Substitutions in a minibinder directed at a bS18 acetyltransferase

The target is the [ribosomal protein bS18]-alanine N-acetyltransferase of an Oscillospiraceae bacterium: MALFRTGRCGRVTVERLREEHLAGVADIEKACFSEPWSESALRLLLTDTALGFVALADDGSVASYVGMMTVADEGQITNVATHPDFQRQGYGSAALDGLLAFAAQNGIAEIFLEVRRSNEAARALYTSRGFESVGERKAFYRFPTEDAVIMKKCI

The starting binder has 77 residues: MTEEEFERRVIARVREFAKEFGMTIRAERDPDGEFVIRIRRDGSSIASRVDFDRYTEDQQVQAVRREALIFFYTLRR

In silico complex, binder last:
Amino acid sequence: MALFRTGRCGRVTVERLREEHLAGVADIEKACFSEPWSESALRLLLTDTALGFVALADDGSVASYVGMMTVADEGQITNVATHPDFQRQGYGSAALDGLLAFAAQNGIAEIFLEVRRSNEAARALYTSRGFESVGERKAFYRFPTEDAVIMKKCI
Amino acid sequence: MTEEEFERRVIARVREFAKEFGMTIRAERDPDGEFVIRIRRDGSSIASRVDFDRYTEDQQVQAVRREALIFFYTLRR
């Protein structure tokens, strides 16, 4: 368990994703996406070929989560979401930092992600954590259609 | 490995996962003859080229799941 202080107020607890967090992660999914992952799909993040981290608010609610699928020594971040009630308070970056710290100590050599070209805040966050743009996927996202930037961090 | 062998040995092992997300996954060759997996959902598709030969069969299953999840995220919001 890692304790982070944000620039806002309150404490941020960061933990590896476990069974008891899944209901809170499902709530984030429903709040953020038109097609949320089911709880059974979220269980993929509990398997030994995936890695999940959560950031918890002071009251114990799940404020943010990050999920990564692994193959060999390669990681692919597939899930990053923060509950709307907790956005812009450092919970998303705390969850990401927990995952990155764990990956660095546990055999991951490279981590990839995709991000909308227009998402300047997320791209800035990833850049500050050592990710670099390494490519693009044209018209990758829908609703609206938009290119993705592929970002990579070497560990 | 042929497309048919890959379908039987790898894609079959992700079929329940694919069904959970409303996707179908097929092995095929692109016009250049390169091996790809095609992932479809709701009239949209992506072809993913992955060097599966660098992976064990179990890792190939995980790589197919990874590609499907990447595609699924393109359809959210």
């Amino acid at each position: 368990m890692a304790l982070f202080r944000t620039g806002r107020c309150g404490r941020v607890t960061v933990e590896r994703l476990r069974e008891e967090h899944l209901a809170g992660v499902a709530d984030i999914e429903k709040a953020c996406f038109s097609e949320p992952w089911s709880e059974s799909a979220l269980r993929l993040l509990l398997t030994d070929t995936a890695l999940g981290f959560v950031a918890l608010a002071d009251d114990g609610s799940v404020a943010s989560y990050v999920g990564m699928m692994t193959v060999a020594d390669e990681g692919q971040i597939t899930n990053v979401a923060t509950h709307p009630d907790f956005q812009r308070q450092g919970y998303g970056s705390a969850a990401l930092d927990g995952l990155l710290a764990f990956a660095a100590q546990n055999g991951i050599a490279e981590i990839f992600l995709e991000v909308r070209r227009s998402n300047e805040a997320a791209r800035a966050l990833y850049t500050s954590r050592g990710f670099e743009s390494v490519g693009e996927r044209k018209a990758f996202y829908r609703f609206p259609t938009e290119d993705a930037v592929i970002m990579k961090k070497c560990i | 490995m042929t497309e048919e062998e890959f379908e039987r040995r790898v894609i079959a092992r992700v079929r329940e996962f694919a069904k959970e997300f409303g996707m179908t996954i097929r092995a095929e060759r692109d016009p250049d003859g390169e091996f790809v997996i095609r992932i479809r959902r709701d009239g949209s598709s992506i072809a993913s080229r992955v060097d599966f030969d660098r992976y064990t069969e179990d890792q190939q299953v995980q790589a197919v799941r990874r590609e499907a999840l990447i595609f699924f995220y393109t359809l959210r919001r």

The site on the target includes a loop from Phe33 to Ser38, the adjoining helix bearing Ser40, Ala41 and Leu44, a strand surface around Met69, Val71, Glu74, Gln76 and Thr78, and a loop from Phe140 to Phe143. The binder lays its second helix across this surface, flanked by its first helix and its strands. All structures and outcomes here are computed, and none has been confirmed by experiment. Each trial alters the best design so far, called the reference, which is initially the starting binder.

The first trial puts lysine in place of binder Phe21, which rests against target Trp37 and Ala41, and methionine in place of Leu75, which touches target Arg142. Predicted affinity decreases. The binder shifts, Lys21 finds no steady partner, and neighboring Phe17 and Glu20 lose their contacts. Met75 still meets Arg142, so the loss of an aromatic ring from a nonpolar patch is a plausible cause, though it is not tested alone.

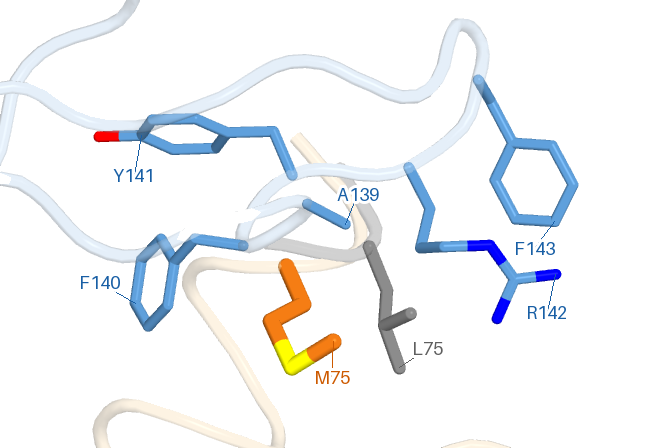
Methionine in place of binder Leu75 near target residues Ala139 to Phe143, with the old side chain gray, the new one orange and the target's residues blue. Each close-up shows one of several predicted models, with close polar atoms joined by dashes; only those that persist from model to model count as bonds in the text.

Next, proline replaces binder Tyr55, which touches target Val71 and hydrogen-bonds to target Glu74, and tyrosine replaces Phe72, which lies against target Trp37. Predicted binding is much weaker. The binder cannot be placed with confidence, so no contacts explain the result. Proline lacks tyrosine's ring and hydroxyl and restricts the backbone, but either substitution could be responsible.

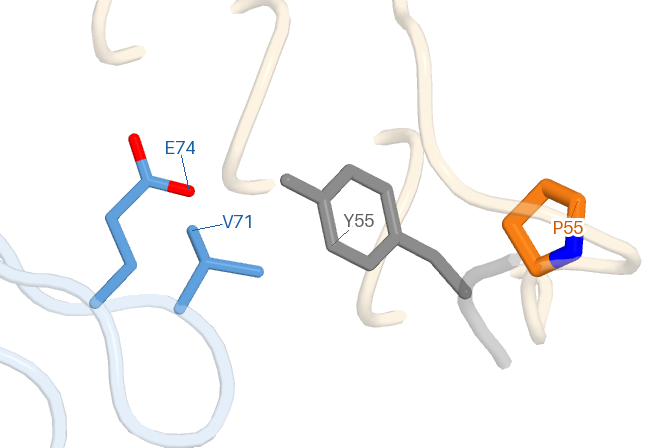
Proline in place of binder Tyr55, with target Val71 and Glu74.

The third trial has valine in place of binder Phe17, a contact for target Leu44, and glutamate in place of Arg54, which forms a salt bridge with target Glu74. Predicted affinity falls sharply. Neither new residue holds a contact, and binder Glu20 and Phe21 lose interactions too. Valine is probably too short to reach Leu44, while glutamate brings a like charge toward Glu74.

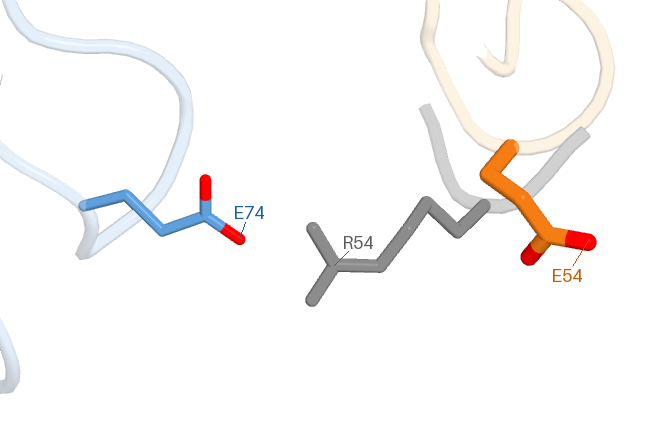
Glutamate in place of binder Arg54, with target Glu74.

Alanine in place of binder Arg41, the salt-bridge partner of target Glu35, is then combined with methionine in place of Leu75, beside target Arg142. The pair weakens predicted binding. Ala41 of the binder loses the bridge, and Met75 touches target Phe140 as well as Arg142. The binder again shifts, releasing the contacts of Phe17 and Glu20. Since both shifted designs contain Met75, it may share responsibility with the missing charge pair.

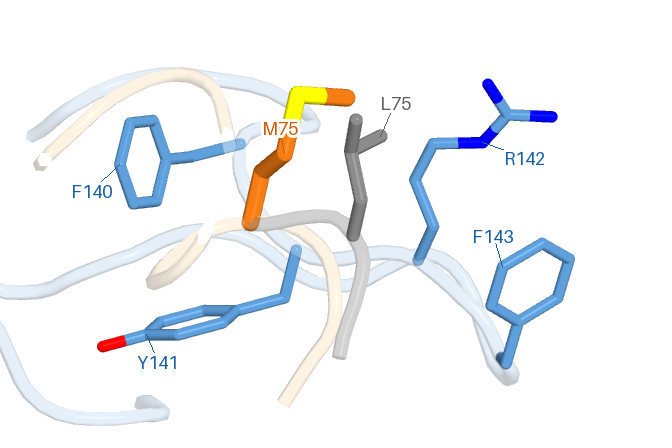
Methionine in place of binder Leu75, with target residues Phe140 to Phe143.

In the fifth trial, leucine replaces binder Phe17, next to target Leu44, and glutamine replaces Arg76, which pairs with target Glu29, touches Phe33 and hydrogen-bonds to the Glu35 backbone. Predicted affinity decreases. Leu17 makes no lasting contact. Gln76 keeps the backbone bond but gives up Glu29 and Phe33, and binder Arg77 takes over the salt bridge. That exchange apparently does not make up for the losses.

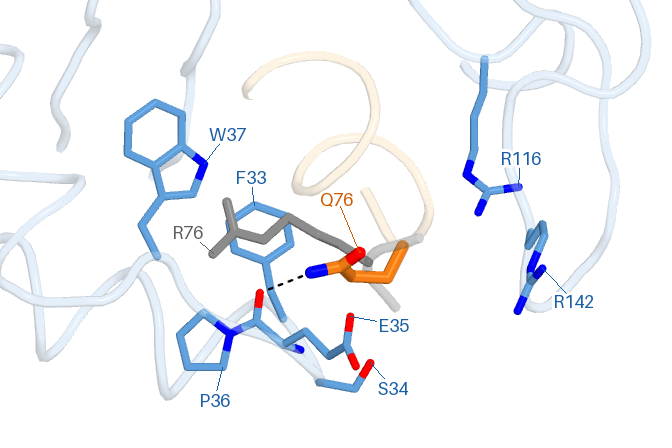
Glutamine in place of binder Arg76, with target residues Phe33 to Trp37, Arg116 and Arg142.

The following trial places glutamate at binder Phe17, which meets target Leu44, and proline at Glu20, which hydrogen-bonds to target Ser38 and Ser40. The result is far weaker predicted binding. Both positions lose contact, and binder Phe21 leaves target Trp37. A carboxylate is a poor partner for leucine, and proline may distort the first helix.

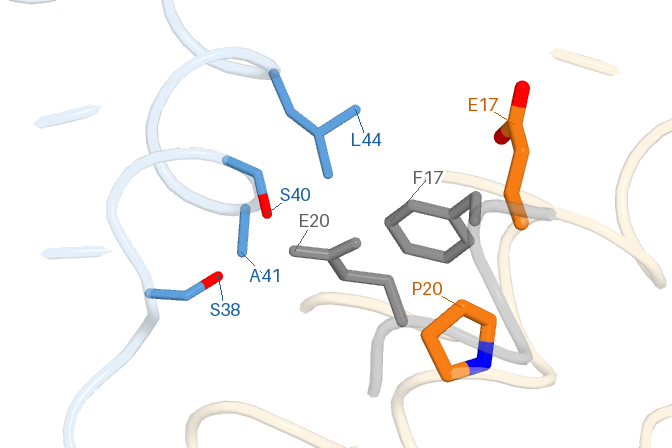
Proline in place of binder Glu20 and glutamate in place of Phe17, with target Ser38, Ser40, Ala41 and Leu44.

Glycine in place of binder Arg66 is tried alone. The arginine lies along target Val71 and Gln76 and forms a salt bridge with Glu74. Predicted affinity decreases greatly. Gly66 holds no steady contact, and interactions of the first helix also disappear. Arginine seems to serve through both its long chain and its charged tip, although glycine's flexibility may also unsettle the second helix.

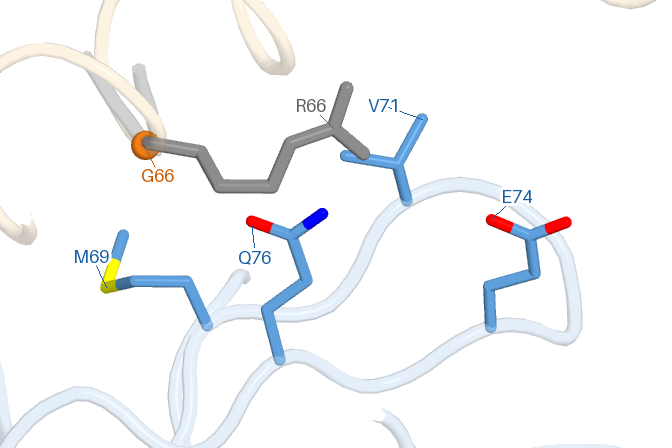
Glycine in place of binder Arg66, with target Met69, Val71, Glu74 and Gln76.

The eighth trial substitutes glutamine for binder Leu69, which sits among target Trp37, Met69 and Thr78, and aspartate for Arg77, which only grazes target Phe33, Ser34 and Phe143. Predicted binding is weaker. Gln69 keeps Trp37 and Met69 but loses Thr78, while Asp77 hydrogen-bonds to Ser34 and, through a backbone bond, to target Arg116. A polar amide in largely nonpolar surroundings may cost more than these bonds return.

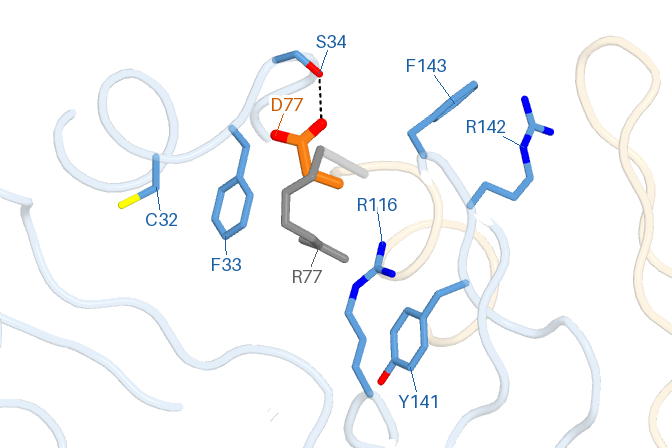
Aspartate in place of binder Arg77, with target residues including Phe33, Ser34, Arg116 and Phe143.

Serine now takes the place of binder Thr74, which touches target Phe140 and makes a backbone-to-backbone hydrogen bond with Arg142. Predicted affinity increases, and this design becomes the reference. Ser74 keeps both interactions, reaches target Tyr141 and hydrogen-bonds to the Phe140 backbone. Removing a methyl group probably lets the hydroxyl settle closer to the loop, though the new bond does not appear in every later model.

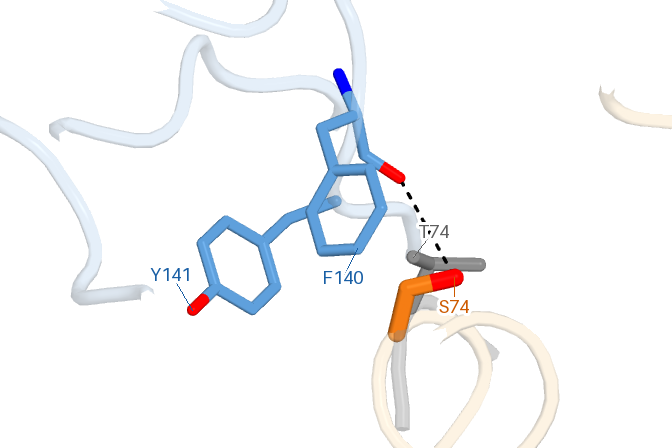
Serine in place of binder Thr74, with target Phe140 and Tyr141.

The tenth trial has isoleucine in place of binder Glu20, here hydrogen-bonded to target Ser40, and phenylalanine in place of binder Ser44, which has no steady contact. Predicted binding is stronger, and both substitutions are carried forward. Ile20 meets target Ala41, and Phe44 lies against target Arg142 and Phe143. Each adds nonpolar contact, and an aromatic ring suits both an arginine and another ring, but their shares cannot be separated.

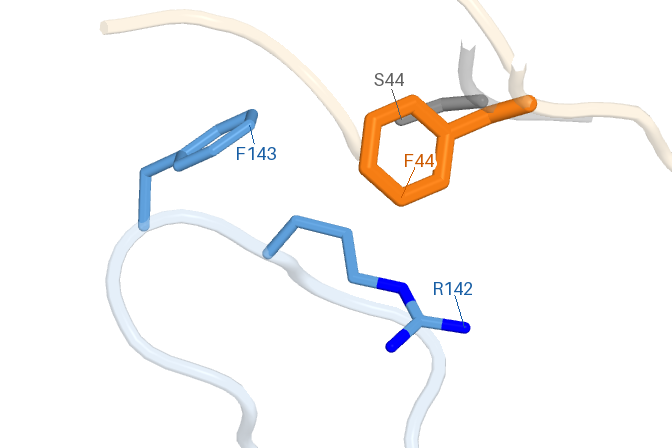
Phenylalanine in place of binder Ser44, with target Arg142 and Phe143.

Leucine then replaces binder Ile70, which contacts target Gln76 and Phe140, and asparagine replaces Arg77, which touches target Phe143 and has a backbone hydrogen bond to Ser34. Predicted affinity declines. Leu70 trades Phe140 for target Glu114, and Asn77 hydrogen-bonds to Ser34 but leaves Phe143. The loss of contact with both rings is a likely reason, suggesting that side-chain branching matters at binder position 70.

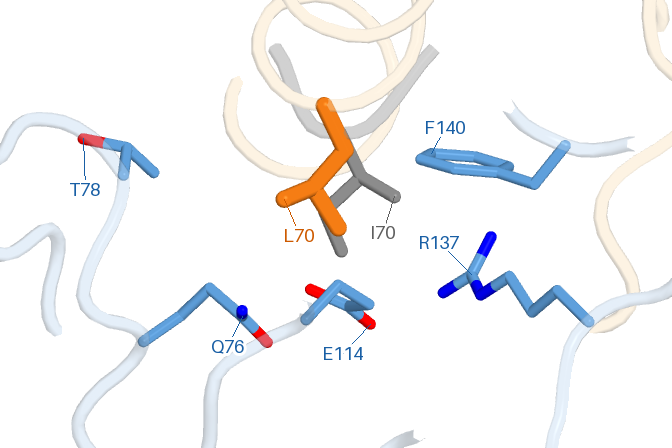
Leucine in place of binder Ile70, with target Gln76, Thr78, Glu114, Arg137 and Phe140.

The twelfth trial puts alanine in place of binder Tyr55, which engages target Val71 and Glu74, and serine in place of Phe72, against target Trp37. Predicted binding weakens greatly. Ala55 makes no steady contact, Ser72 hardly reaches Trp37, and binder Arg54 loses its bridge to Glu74. The tyrosine may support the contacts around it, although shortening residue 72 could also contribute.

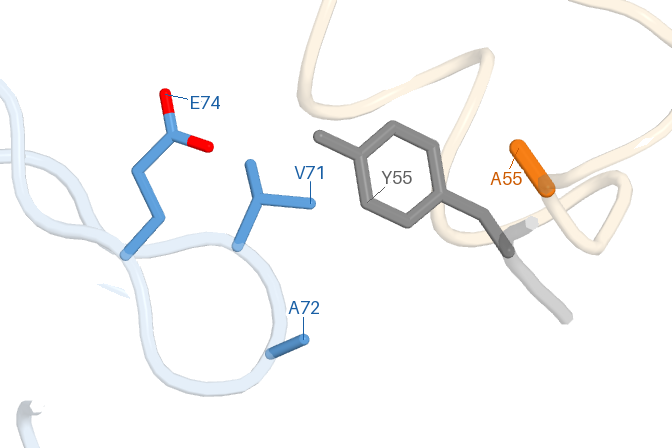
Alanine in place of binder Tyr55, with target Val71, Ala72 and Glu74.

Glutamate in place of binder Phe72, beside target Trp37, comes next, with threonine in place of Tyr73, which touches target Trp37, Thr78 and Asn79 and hydrogen-bonds to Trp37 and Asn79. Predicted affinity increases, giving a new reference. Glu72 both touches and hydrogen-bonds to Trp37, while Thr73 keeps only Thr78. Binder Ile20 gains target Ser40 and Leu44, binder Arg76 reaches Trp37, and binder Asp42 no longer sits near the like charge of target Glu35. Removing two bulky rings may let the binder seat better, with glutamate suiting the indole NH.

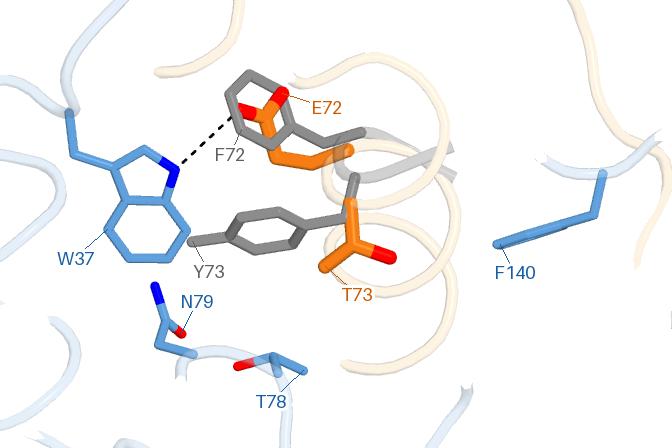
Threonine in place of binder Tyr73 and glutamate in place of Phe72, with target Trp37, Thr78, Asn79 and Phe140.

Phenylalanine is tried in place of binder Ile20, which now contacts target Ser40, Ala41 and Leu44. Predicted affinity is essentially unchanged, and the reference stays. Phe20 keeps Ser40 and Ala41 but not Leu44. This patch appears to accept either nonpolar shape without rewarding extra bulk.

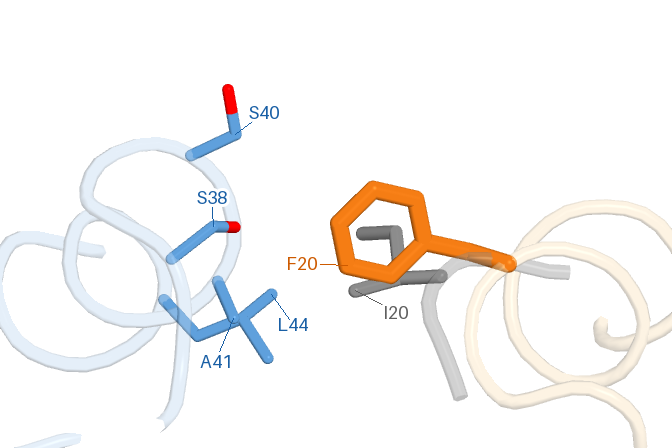
Phenylalanine in place of binder Ile20, with target Ser38, Ser40, Ala41 and Leu44.

The fifteenth trial introduces tryptophan for binder Ile46, which touches target Phe140, and histidine for Arg77, which has backbone hydrogen bonds with target Ser34 and touches Phe143. Predicted binding stays about the same, so neither is retained. Trp46 additionally reaches target Arg137, and His77 adds a hydrogen bond to Ser34. The extra contacts bring no evident gain, for reasons that remain unclear.

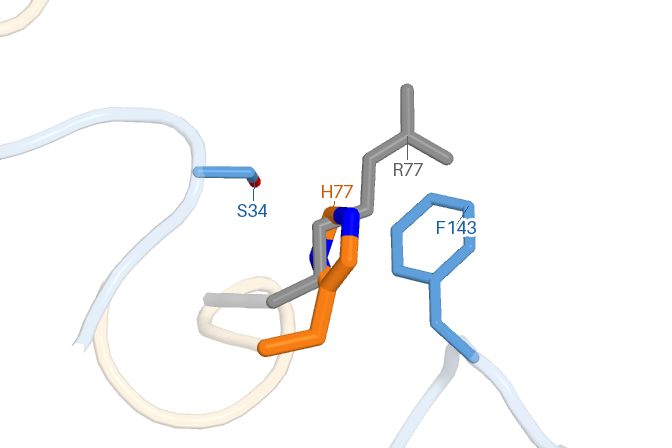
Histidine in place of binder Arg77, with target Ser34 and Phe143.

Lysine in place of binder Arg54, the partner of target Glu74, accompanies isoleucine in place of Leu69, among target Trp37, Met69 and Thr78. Predicted affinity holds level, and the reference stands. Both new residues reproduce the old contacts, suggesting that positive charge at 54 and nonpolar character at 69 matter more than exact identity.

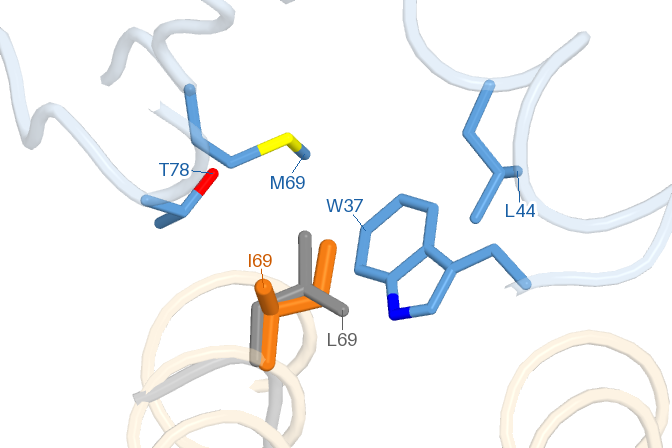
Isoleucine in place of binder Leu69, with target Trp37, Leu44, Met69 and Thr78.

Glutamine is substituted for binder Arg77, which lies by target Ser34 and Phe143. Predicted binding shows no clear change, and arginine stays. Gln77 preserves the backbone-to-backbone bond with Ser34 and the contact with Phe143, neither of which seems to need a positive charge.

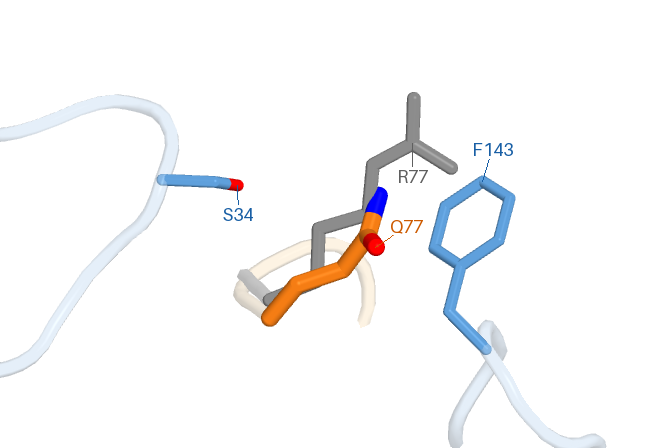
Glutamine in place of binder Arg77, with target Ser34 and Phe143.

The best design is therefore that of the thirteenth trial, carrying Ile20, Phe44, Glu72, Thr73 and Ser74. Its modelled interface is confident, and its predicted binding is far stronger than that of the starting binder.

Its sequence is: MTEEEFERRVIARVREFAKIFGMTIRAERDPDGEFVIRIRRDGFSIASRVDFDRYTEDQQVQAVRREALIFETSLRR

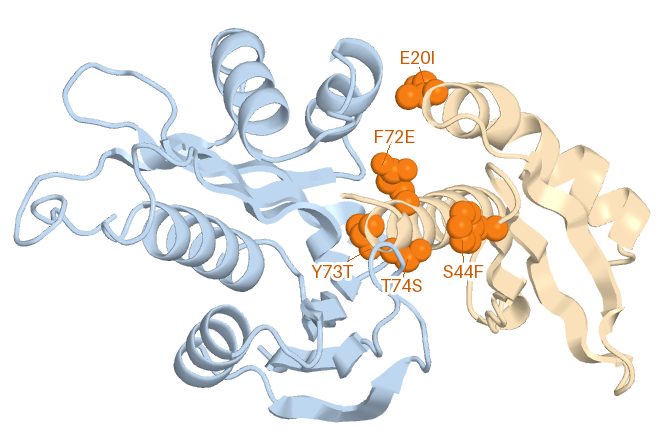
The final complex, with the target pale blue, the binder pale orange and the side chains that differ from the start as orange spheres.

The predictions favor a binder that presents Arg66, Tyr55 and a positive residue at 54 to target Val71 and Glu74, and keeps Arg41 and Arg76 facing target Glu35 and Glu29. They favor nonpolar cover for target Trp37, Ala41, Leu44 and Met69, supplied by Phe17, Phe21, isoleucine or phenylalanine at 20, and leucine or isoleucine at 69. Near target Trp37 and Thr78, the pair Glu72 and Thr73 is preferred to the original rings. The target loop from Phe140 to Phe143 is best met by Phe44, Ile70, Leu75 and a small serine at 74, while binder position 77 tolerates histidine or glutamine.

The predictions most directly disfavor glycine at binder position 66. On evidence from paired substitutions, they also argue against smaller or charged residues at 17 and 21, negative charge at 54, a polar residue at 69, and proline at 20 or 55.